Substitutions in a minibinder against a cyanobacterial L,D-transpeptidase domain

The target was an L,D-transpeptidase catalytic domain-containing protein from Cyanophyceae, possibly a single domain of it.

Target sequence: MKPKSIITKKALNELYLKPNEKIHLVIRLSDRRVYVYQQDQLKTTYPIAIGREGWETPTGTHKVIQKIPNPSWKHPFTGEIIPPGPENPLGERWIGFWTDGTNYIGFHGTPNEETVGQAVSHGCVRMLNQDVLALFEKVGIGTTVVVEP

The 81-residue minibinder started as: NKEFDAYEKAVKELLKEELTEEELLAIQNDLILYVQENYNELDEEAKERFKRLIELVKKRGVDIEIYPGDGGVVYIYKIRV

This is the structural model for those sequences.
């Protein structure tokens, strides 16, 4: 067991906010891709799955509000709790950027990598697990996420 | 749970400060990680104090639901994958 350090404003900034990075993200839904900009320069891009018709990934300007490694998932309709592992639809990382107070949308991995590139989700942005691991290390809470058609 | 007592005190001291929205979100994220790693090791009295700590943070910031579960796995909630 690792003892937890005393949490301070400085610790929060270092762990979650990454104030020295000028990263922003653009999701272009028509491309089925997320584009990662650093200091307004395109650094990399990843293929993504997006929300299907009737369950569109919300357009607009959002910010990362959550970063959780190895997330558990509670099914929003059945209440079933799925621990981290191969049956968990979130895969290895969760990066939340939108909520209506009850539901959440964000980037996550997937056990079904063949769906990446398709408009098939209920709003969330699915990524290959290796790609969401890389993205997780680049973003902090407050990172801008722009969702465009 | 002496480690939880220190954590609870530190969070409560942070909540007395002027905090940006992003700092409040970071505290909420840290509470989620704390549940992920530690909640099931807390005794029942500490679990109740932790639930109250979650409510204090919610009153200061974004209305986010964190439900620590008896299985130690419930804190990202109502995600429509």
């Amino acid at each position: 067991m690792k003892p937890k350090s005393i949490i301070t404003k400085k610790a929060l900034n270092e762990l979650y906010l990454k104030p020295n990075e000028k990263i922003h993200l653009v999701i272009r839904l028509s491309d089925r891709r997320v584009y990662v900009y650093q200091q307004d320069q395109l650094k990399t891009t990843y293929p993504i799955a997006i929300g299907r018709e009737g369950w569109e990934t919300p357009t607009g300007t959002h910010k990362v509000i959550q970063k959780i490694p190895n997330p558990s998932w509670k099914h929003p309709f059945t209440g079933e709790i799925i621990p981290p592992g191969p049956e968990n639809p979130l895969g290895e990382r969760w990066i939340g950027f939108w909520t209506d107070g009850t539901n959440y949308i964000g980037f996550h991995g997937t056990p079904n990598e063949e769906t990446v590139g398709q408009a098939v989700s209920h709003g969330c942005v699915r990524m290959l697990n290796q790609d969401v691991l890389a993205l997780f290390e680049k973003v902090g809470i407050g990172t801008t996420v722009v969702v465009e058609p | 749970n002496k480690e939880f007592d220190a954590y609870e005190k530190a969070v409560k001291e942070l909540l007395k400060e002027e905090l940006t929205e992003e700092e409040l979100l970071a505290i909420q994220n840290d509470l989620i990680l704390y549940v992920q790693e530690n909640y099931n090791e807390l005794d029942e009295e500490a679990k109740e104090r932790f639930k109250r700590l979650i409510e204090l943070v919610k009153k200061r910031g974004v209305d986010i639901e964190i439900y620590p579960g008896d299985g130690g796995v419930v804190y990202i909630y109502k995600i429509r994958v």

The site ran from the target's N-terminal segment and helix (Lys9 to Tyr16), across a strand (Ile65 to Pro69), to a region lined by Trp73, His108, His122 and Cys124. All structures and outcomes here were computed, and none was measured. Each variant was compared with the parent sequence, the best design up to that point, and its substitutions were dropped unless noted.

1. N29W/I32L was far inferior by the score. In the binder's second helix, Asn29 had hydrogen-bonded to the backbone of target Lys67, and Ile32 had rested on target Ile68. No reliable complex was predicted; a bulky indole may not fit where the small amide did, though Leu32 could have contributed.

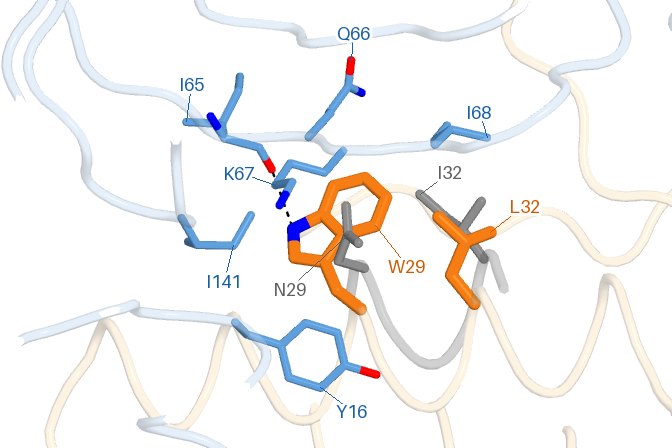
N29W/I32L near target Tyr16, Lys67, Ile68 and Ile141, with old side chains gray, new ones orange and target residues blue. These views use one predicted model apiece and draw its polar contacts as dashes; the text counts only contacts that most of the models share.

2. Y77R/R80Q left the score about level. In the binder's C-terminal tail, position 77 lost its hydrogen bond to target Lys74. Gln80 gave up arginine's contacts with target Trp55 and Asn103 but kept His122 and reached Pro76, perhaps in compensation.

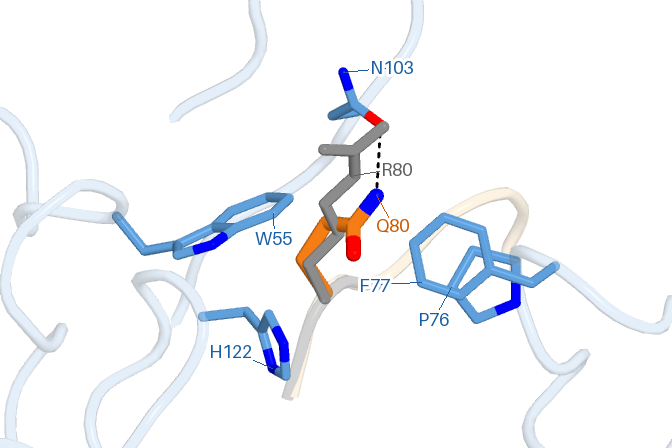
R80Q with target Trp55, Pro76, Asn103 and His122.

3. Y75P/K78N had a positive predicted effect and became the parent sequence. Binder position 75, in the second strand, only grazed target Ser72 either way. Asn78 in the tail kept the backbone pairing with target Tyr104 while losing contact with Thr102. These contacts did not explain the gain.

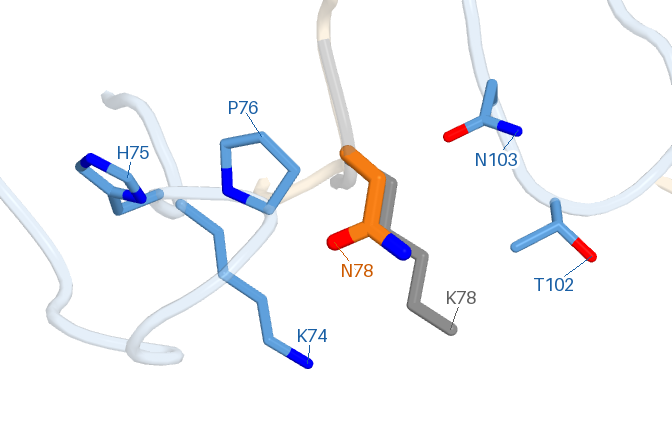
K78N with target Lys74, Pro76, Thr102 and Asn103.

4. A6Y/I76G made no appreciable difference to the score. Tyr6 in the binder's first helix settled against target Ile6, while Gly76 removed a tail side chain that had only brushed target Ser72 and Lys74. Both positions seemed peripheral in this parent.

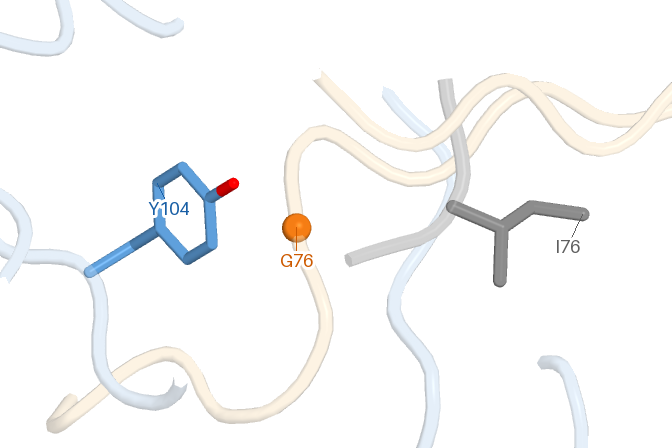
I76G near target Tyr104, with the old binder laid onto the new pose.

5. For E17W/D30P, the predicted effect was strongly negative, and no dependable pose emerged. Binder Glu17, in the loop between the helices, had formed a salt bridge with target Lys9, while Asp30 had bonded to target Lys4 and Tyr16. Neither replacement could supply a carboxylate, and proline probably also disrupted the second helix.

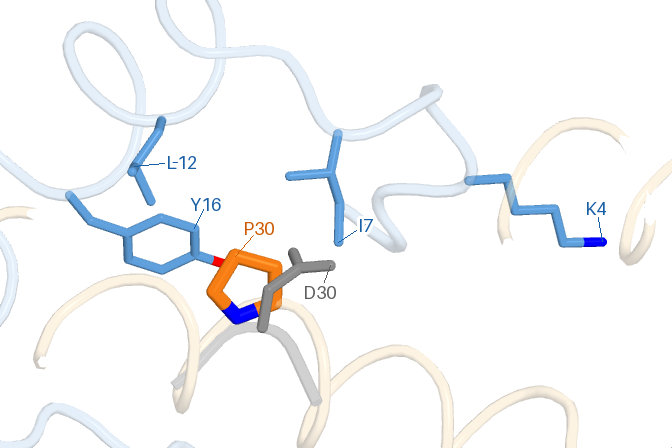
D30P with target Lys4, Ile7, Leu12 and Tyr16.

6. E22L/V73I was neither superior nor inferior by the score. Early in the binder's second helix, Leu22 added target Leu17 and Lys63 to the existing Gly142 contact, but Ile73 in the second strand drew away from target Ser72. The changes may have offset each other, or both mattered little.

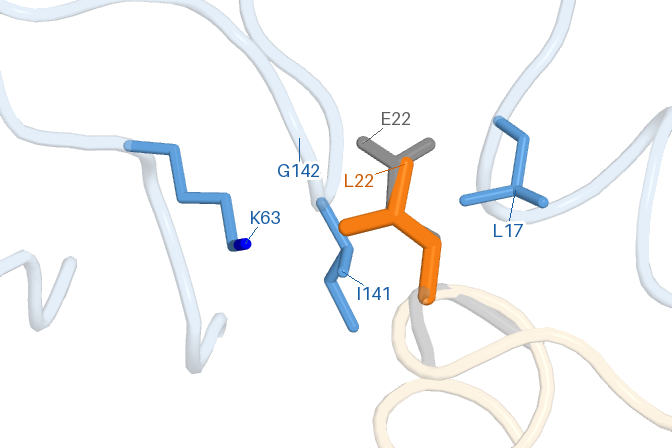
E22L with target Leu17, Lys63, Ile141 and Gly142.

7. The predicted effect of Y77F/V81I was neutral. Binder position 77 only skimmed target Lys74 and Tyr104, with or without its hydroxyl. Terminal Ile81 lost target His108 but kept Trp73, Pro89 and the backbone hydrogen bond to Arg126, suggesting tolerance for a slightly larger branched side chain.

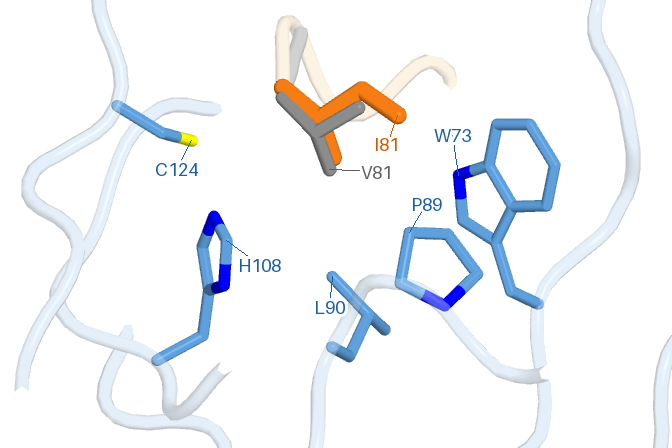
V81I with target Trp73, Pro89, Leu90 and His108.

8. E22L/D70P proved far superior by the score and was carried forward. Binder Leu22 lay against target Leu17, Lys63 and Ile141. In the loop between the binder's strands, Asp70 had made no stable contact, whereas Pro70 met target Ile81. Binder Tyr67 also reached that isoleucine, and Asp63 gained a hydrogen bond to target Tyr104. Since E22L had brought no gain alongside V73I, a stiffer, more hydrophobic loop was the likelier cause, although D70P was never tested alone.

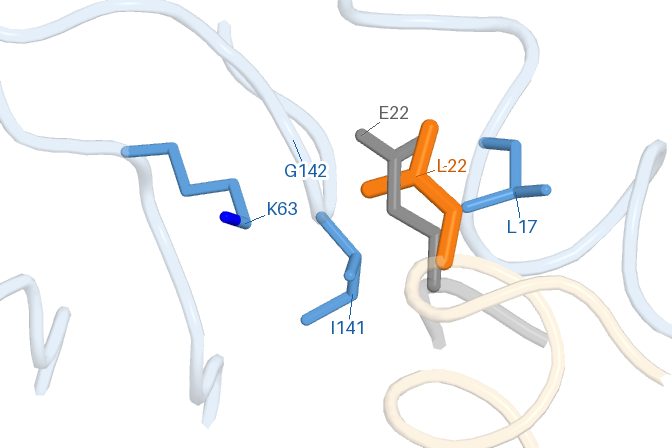
E22L beside target Leu17, Lys63, Ile141 and Gly142.

9. L19F/L22V had a negative predicted effect. Phe19, between the binder's helices, leaned on target Lys9, and the salt bridge from binder Glu17 to that lysine disappeared. The shorter Val22 kept target Leu17 and Ile141 but exchanged Lys63 for Gly142. Trading a charge pair for an aromatic contact may have been costly.

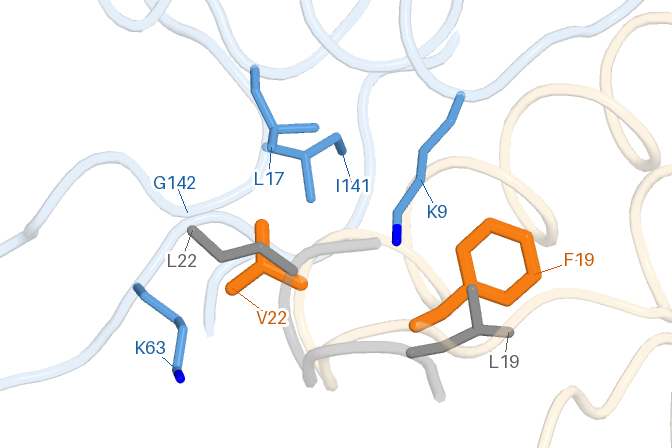
L19F/L22V with target Lys9, Leu17, Lys63 and Ile141.

10. N78I/V81Q was inferior by the score. Binder Ile78 could not reproduce asparagine's hydrogen bond to the backbone of target Thr102. Gln81 lost valine's contacts with target Leu90 and His108, plausibly because a polar amide suited that largely nonpolar pocket less well.

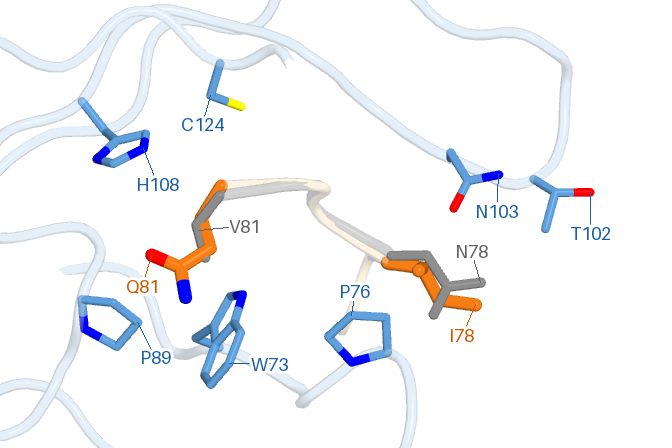
N78I/V81Q with target Trp73, Pro89, Thr102 and His108.

11. With L33E/Y67T, the predicted effect was negative. Glu33 in the binder's second helix kept leucine's contacts and added a salt bridge to target Lys4 and a hydrogen bond to Tyr16. However, Thr67 in the first strand lost tyrosine's hold on target Ile81. That loss, or the cost of partly burying a charge, may have outweighed the new bonds.

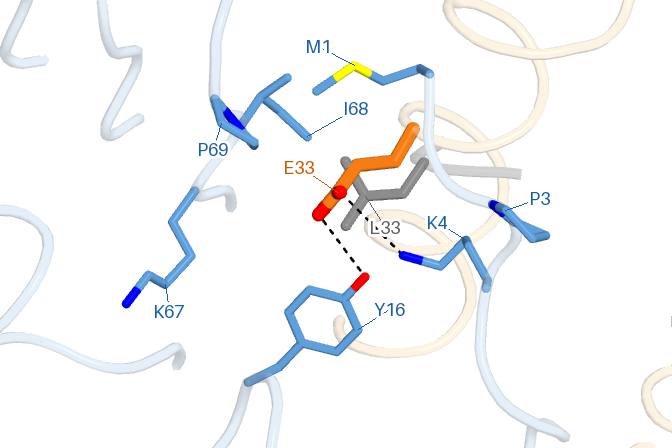
L33E with target Lys4, Tyr16, Ile68 and Pro69.

12. D63Y/R80M came out far inferior by the score. Binder Tyr63, in a loop, lost aspartate's hydrogen bond to target Tyr104. In this parent, Arg80 paired its backbone with target Tyr104 and Cys124 and hydrogen-bonded to the His122 backbone. Met80 still touched target Trp55 and His122 but made none of these bonds, suggesting that the tail had shifted.

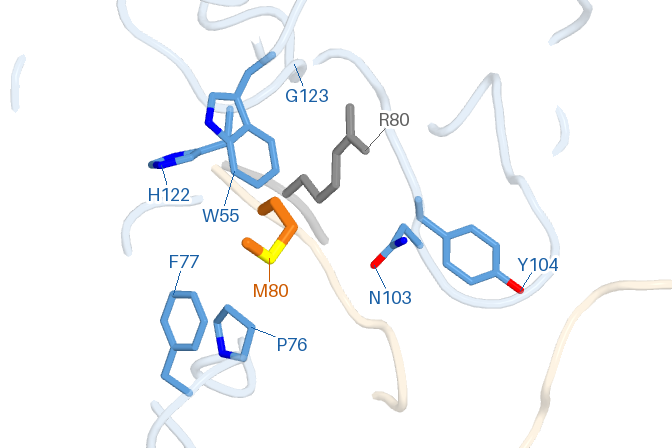
R80M with target Trp55, Pro76, Phe77 and His122.

13. D30E/Y77I had a large negative predicted effect. Binder Glu30 kept the hydrogen bond to target Tyr16 and added Ile7, while Ile77 kept target Tyr104 and added Trp94. Binder Asp63 lost its bond to Tyr104, but the contacts otherwise left the size of the drop unexplained.

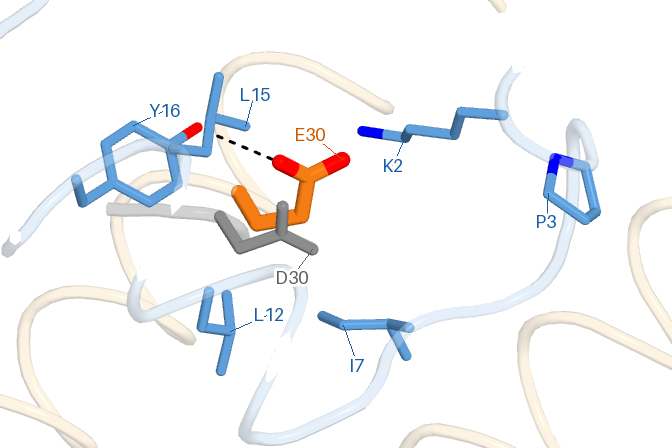
D30E with target Ile7, Leu12, Leu15 and Tyr16.

14. By the score, L14W/Q36W was greatly inferior. Trp14 in the binder's first helix added target Leu12 and a hydrogen bond to the Ile7 backbone. Trp36 in the second helix exchanged glutamine's bond to the target Pro69 backbone for contact with Pro84. Binder Glu18 and Asp63 also lost hydrogen bonds, so the large rings may have displaced the binder.

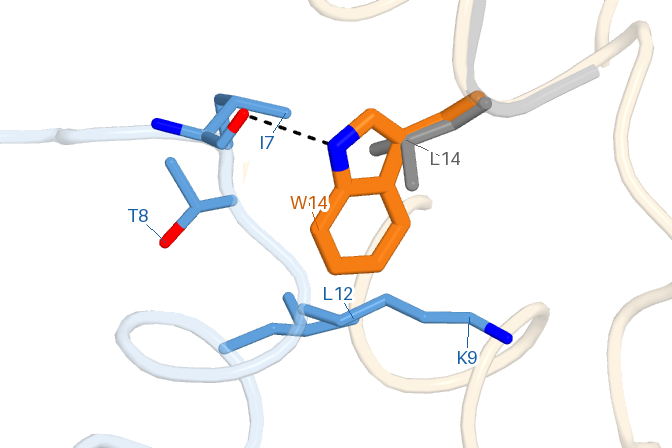
L14W with target Ile7, Thr8, Lys9 and Leu12.

15. The predicted effect of L22F/R80I was sharply negative. Binder Phe22 lost target Leu17. Ile80, like methionine before it, lay against target Pro76 and Phe77 and forfeited arginine's hydrogen bonds. The recurrence suggested that nonpolar residues fit position 80 poorly, although neither was tested alone.

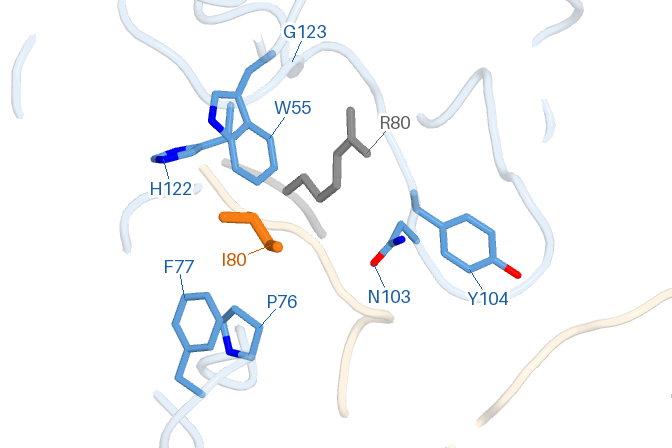
R80I with target Trp55, Pro76, Phe77 and His122.

16. A10L/E17Q was inferior to the parent sequence by the score. Leu10 in the binder's first helix made firmer contact with target Ile7, but neutral Gln17 lost the salt bridge to target Lys9, as did binder Glu23. Weaker charge pairing at this lysine was a plausible cause.

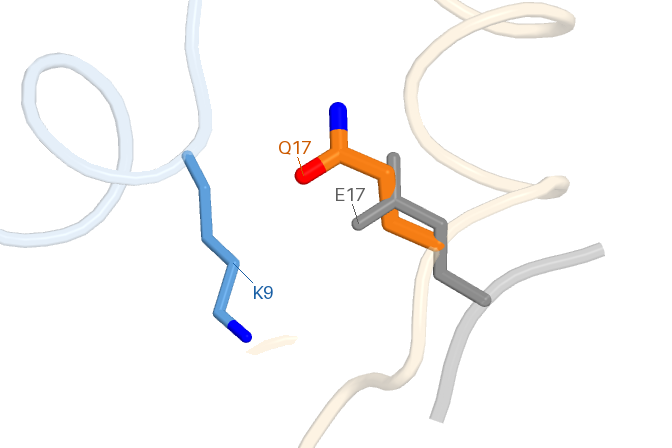
E17Q with target Lys9.

17. E17A/R80Q gave a negative predicted effect. Binder Ala17 lost the salt bridge to target Lys9. Gln80 lost target Trp55, Ile105 and the bond to the His122 backbone, but hydrogen-bonded to Asn103 and retained the pairing with Tyr104 and Cys124. R80Q had been tolerated in an earlier parent, which pointed tentatively to the missing charge at position 17.

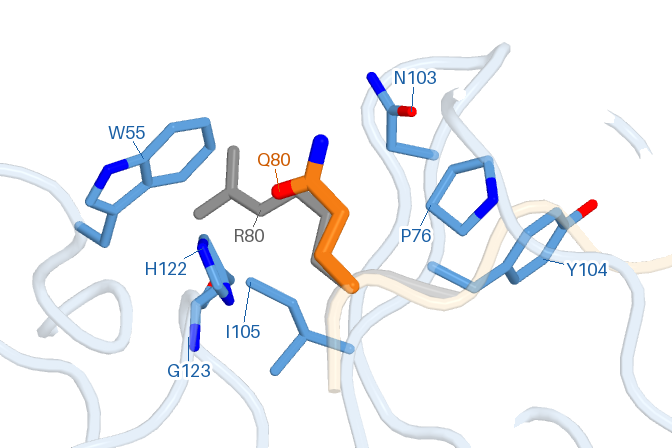
R80Q with target Trp55, Asn103, Tyr104 and His122.

18. K9E/A26L was superior by the score, and both substitutions were kept. Binder position 9 made no lasting target contact before or after. In the second helix, Ala26 had touched target Leu12 and Tyr16; Leu26 also reached Asn13, Leu17 and Ile141. Filling this mostly hydrophobic hollow probably helped, though the charge reversal could have contributed.

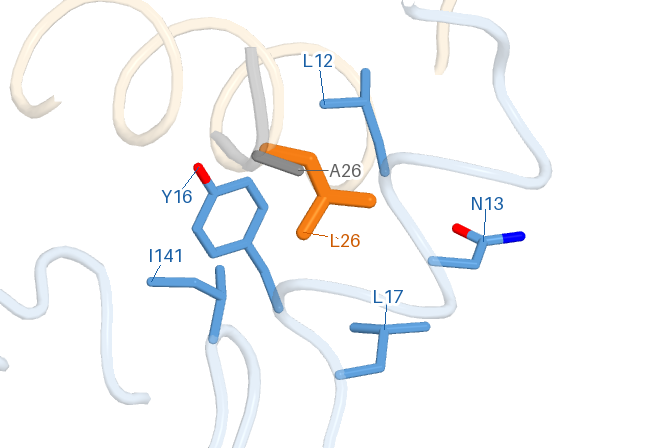
A26L with target Leu12, Asn13, Tyr16, Leu17 and Ile141.

The best design carried K9E/E22L/A26L/D70P/Y75P/K78N. It was far superior to the start by the score, and its interface was predicted with confidence.

Final sequence: NKEFDAYEEAVKELLKEELTELELLLIQNDLILYVQENYNELDEEAKERFKRLIELVKKRGVDIEIYPGPGGVVPIYNIRV

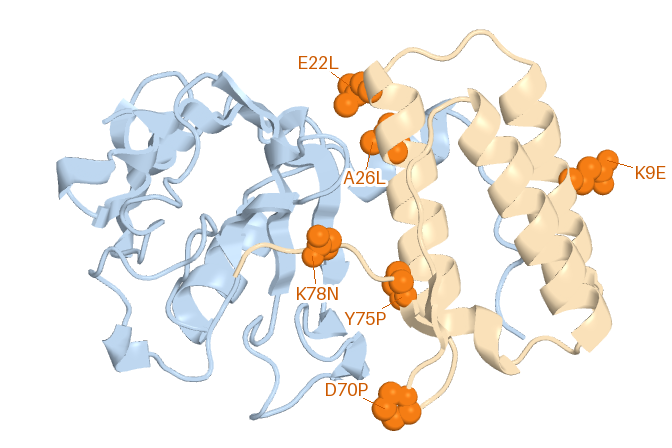
The final complex, with the target pale blue, the binder pale orange and side chains that differ from the start as orange spheres.

The predictions favored the following features, with the caveat that substitutions were always tested in pairs. Along the target's N-terminal helix, they favored leucines at binder positions 22 and 26 against target Leu17 and Ile141, and acidic Glu17 and Glu23 around target Lys9. Further along the binder's second helix, the preferred designs kept Asp30 bonded to target Tyr16, Leu33 beside that ring, and the amides of Asn29 and Gln36 bonded to the target backbone at Lys67 and Pro69.

At the other end of the site, the predictions favored binder Pro70 against target Ile81 and Asp63 bonded to target Tyr104. The binder's tail fared best paired with the target backbone, with Asn at 78, Arg at 80 (Gln was sometimes tolerated) and Val or Ile at 81 beside target Trp73 and Pro89.

They disfavored variants that removed the charge at binder position 17, put proline or a longer acid at 30, replaced the helix amides with tryptophan, or made position 80 nonpolar or 81 polar. Added hydrophobic contact accompanied gains where it filled a gap or reached a new patch, but generally accompanied losses where it displaced a hydrogen bond or salt bridge.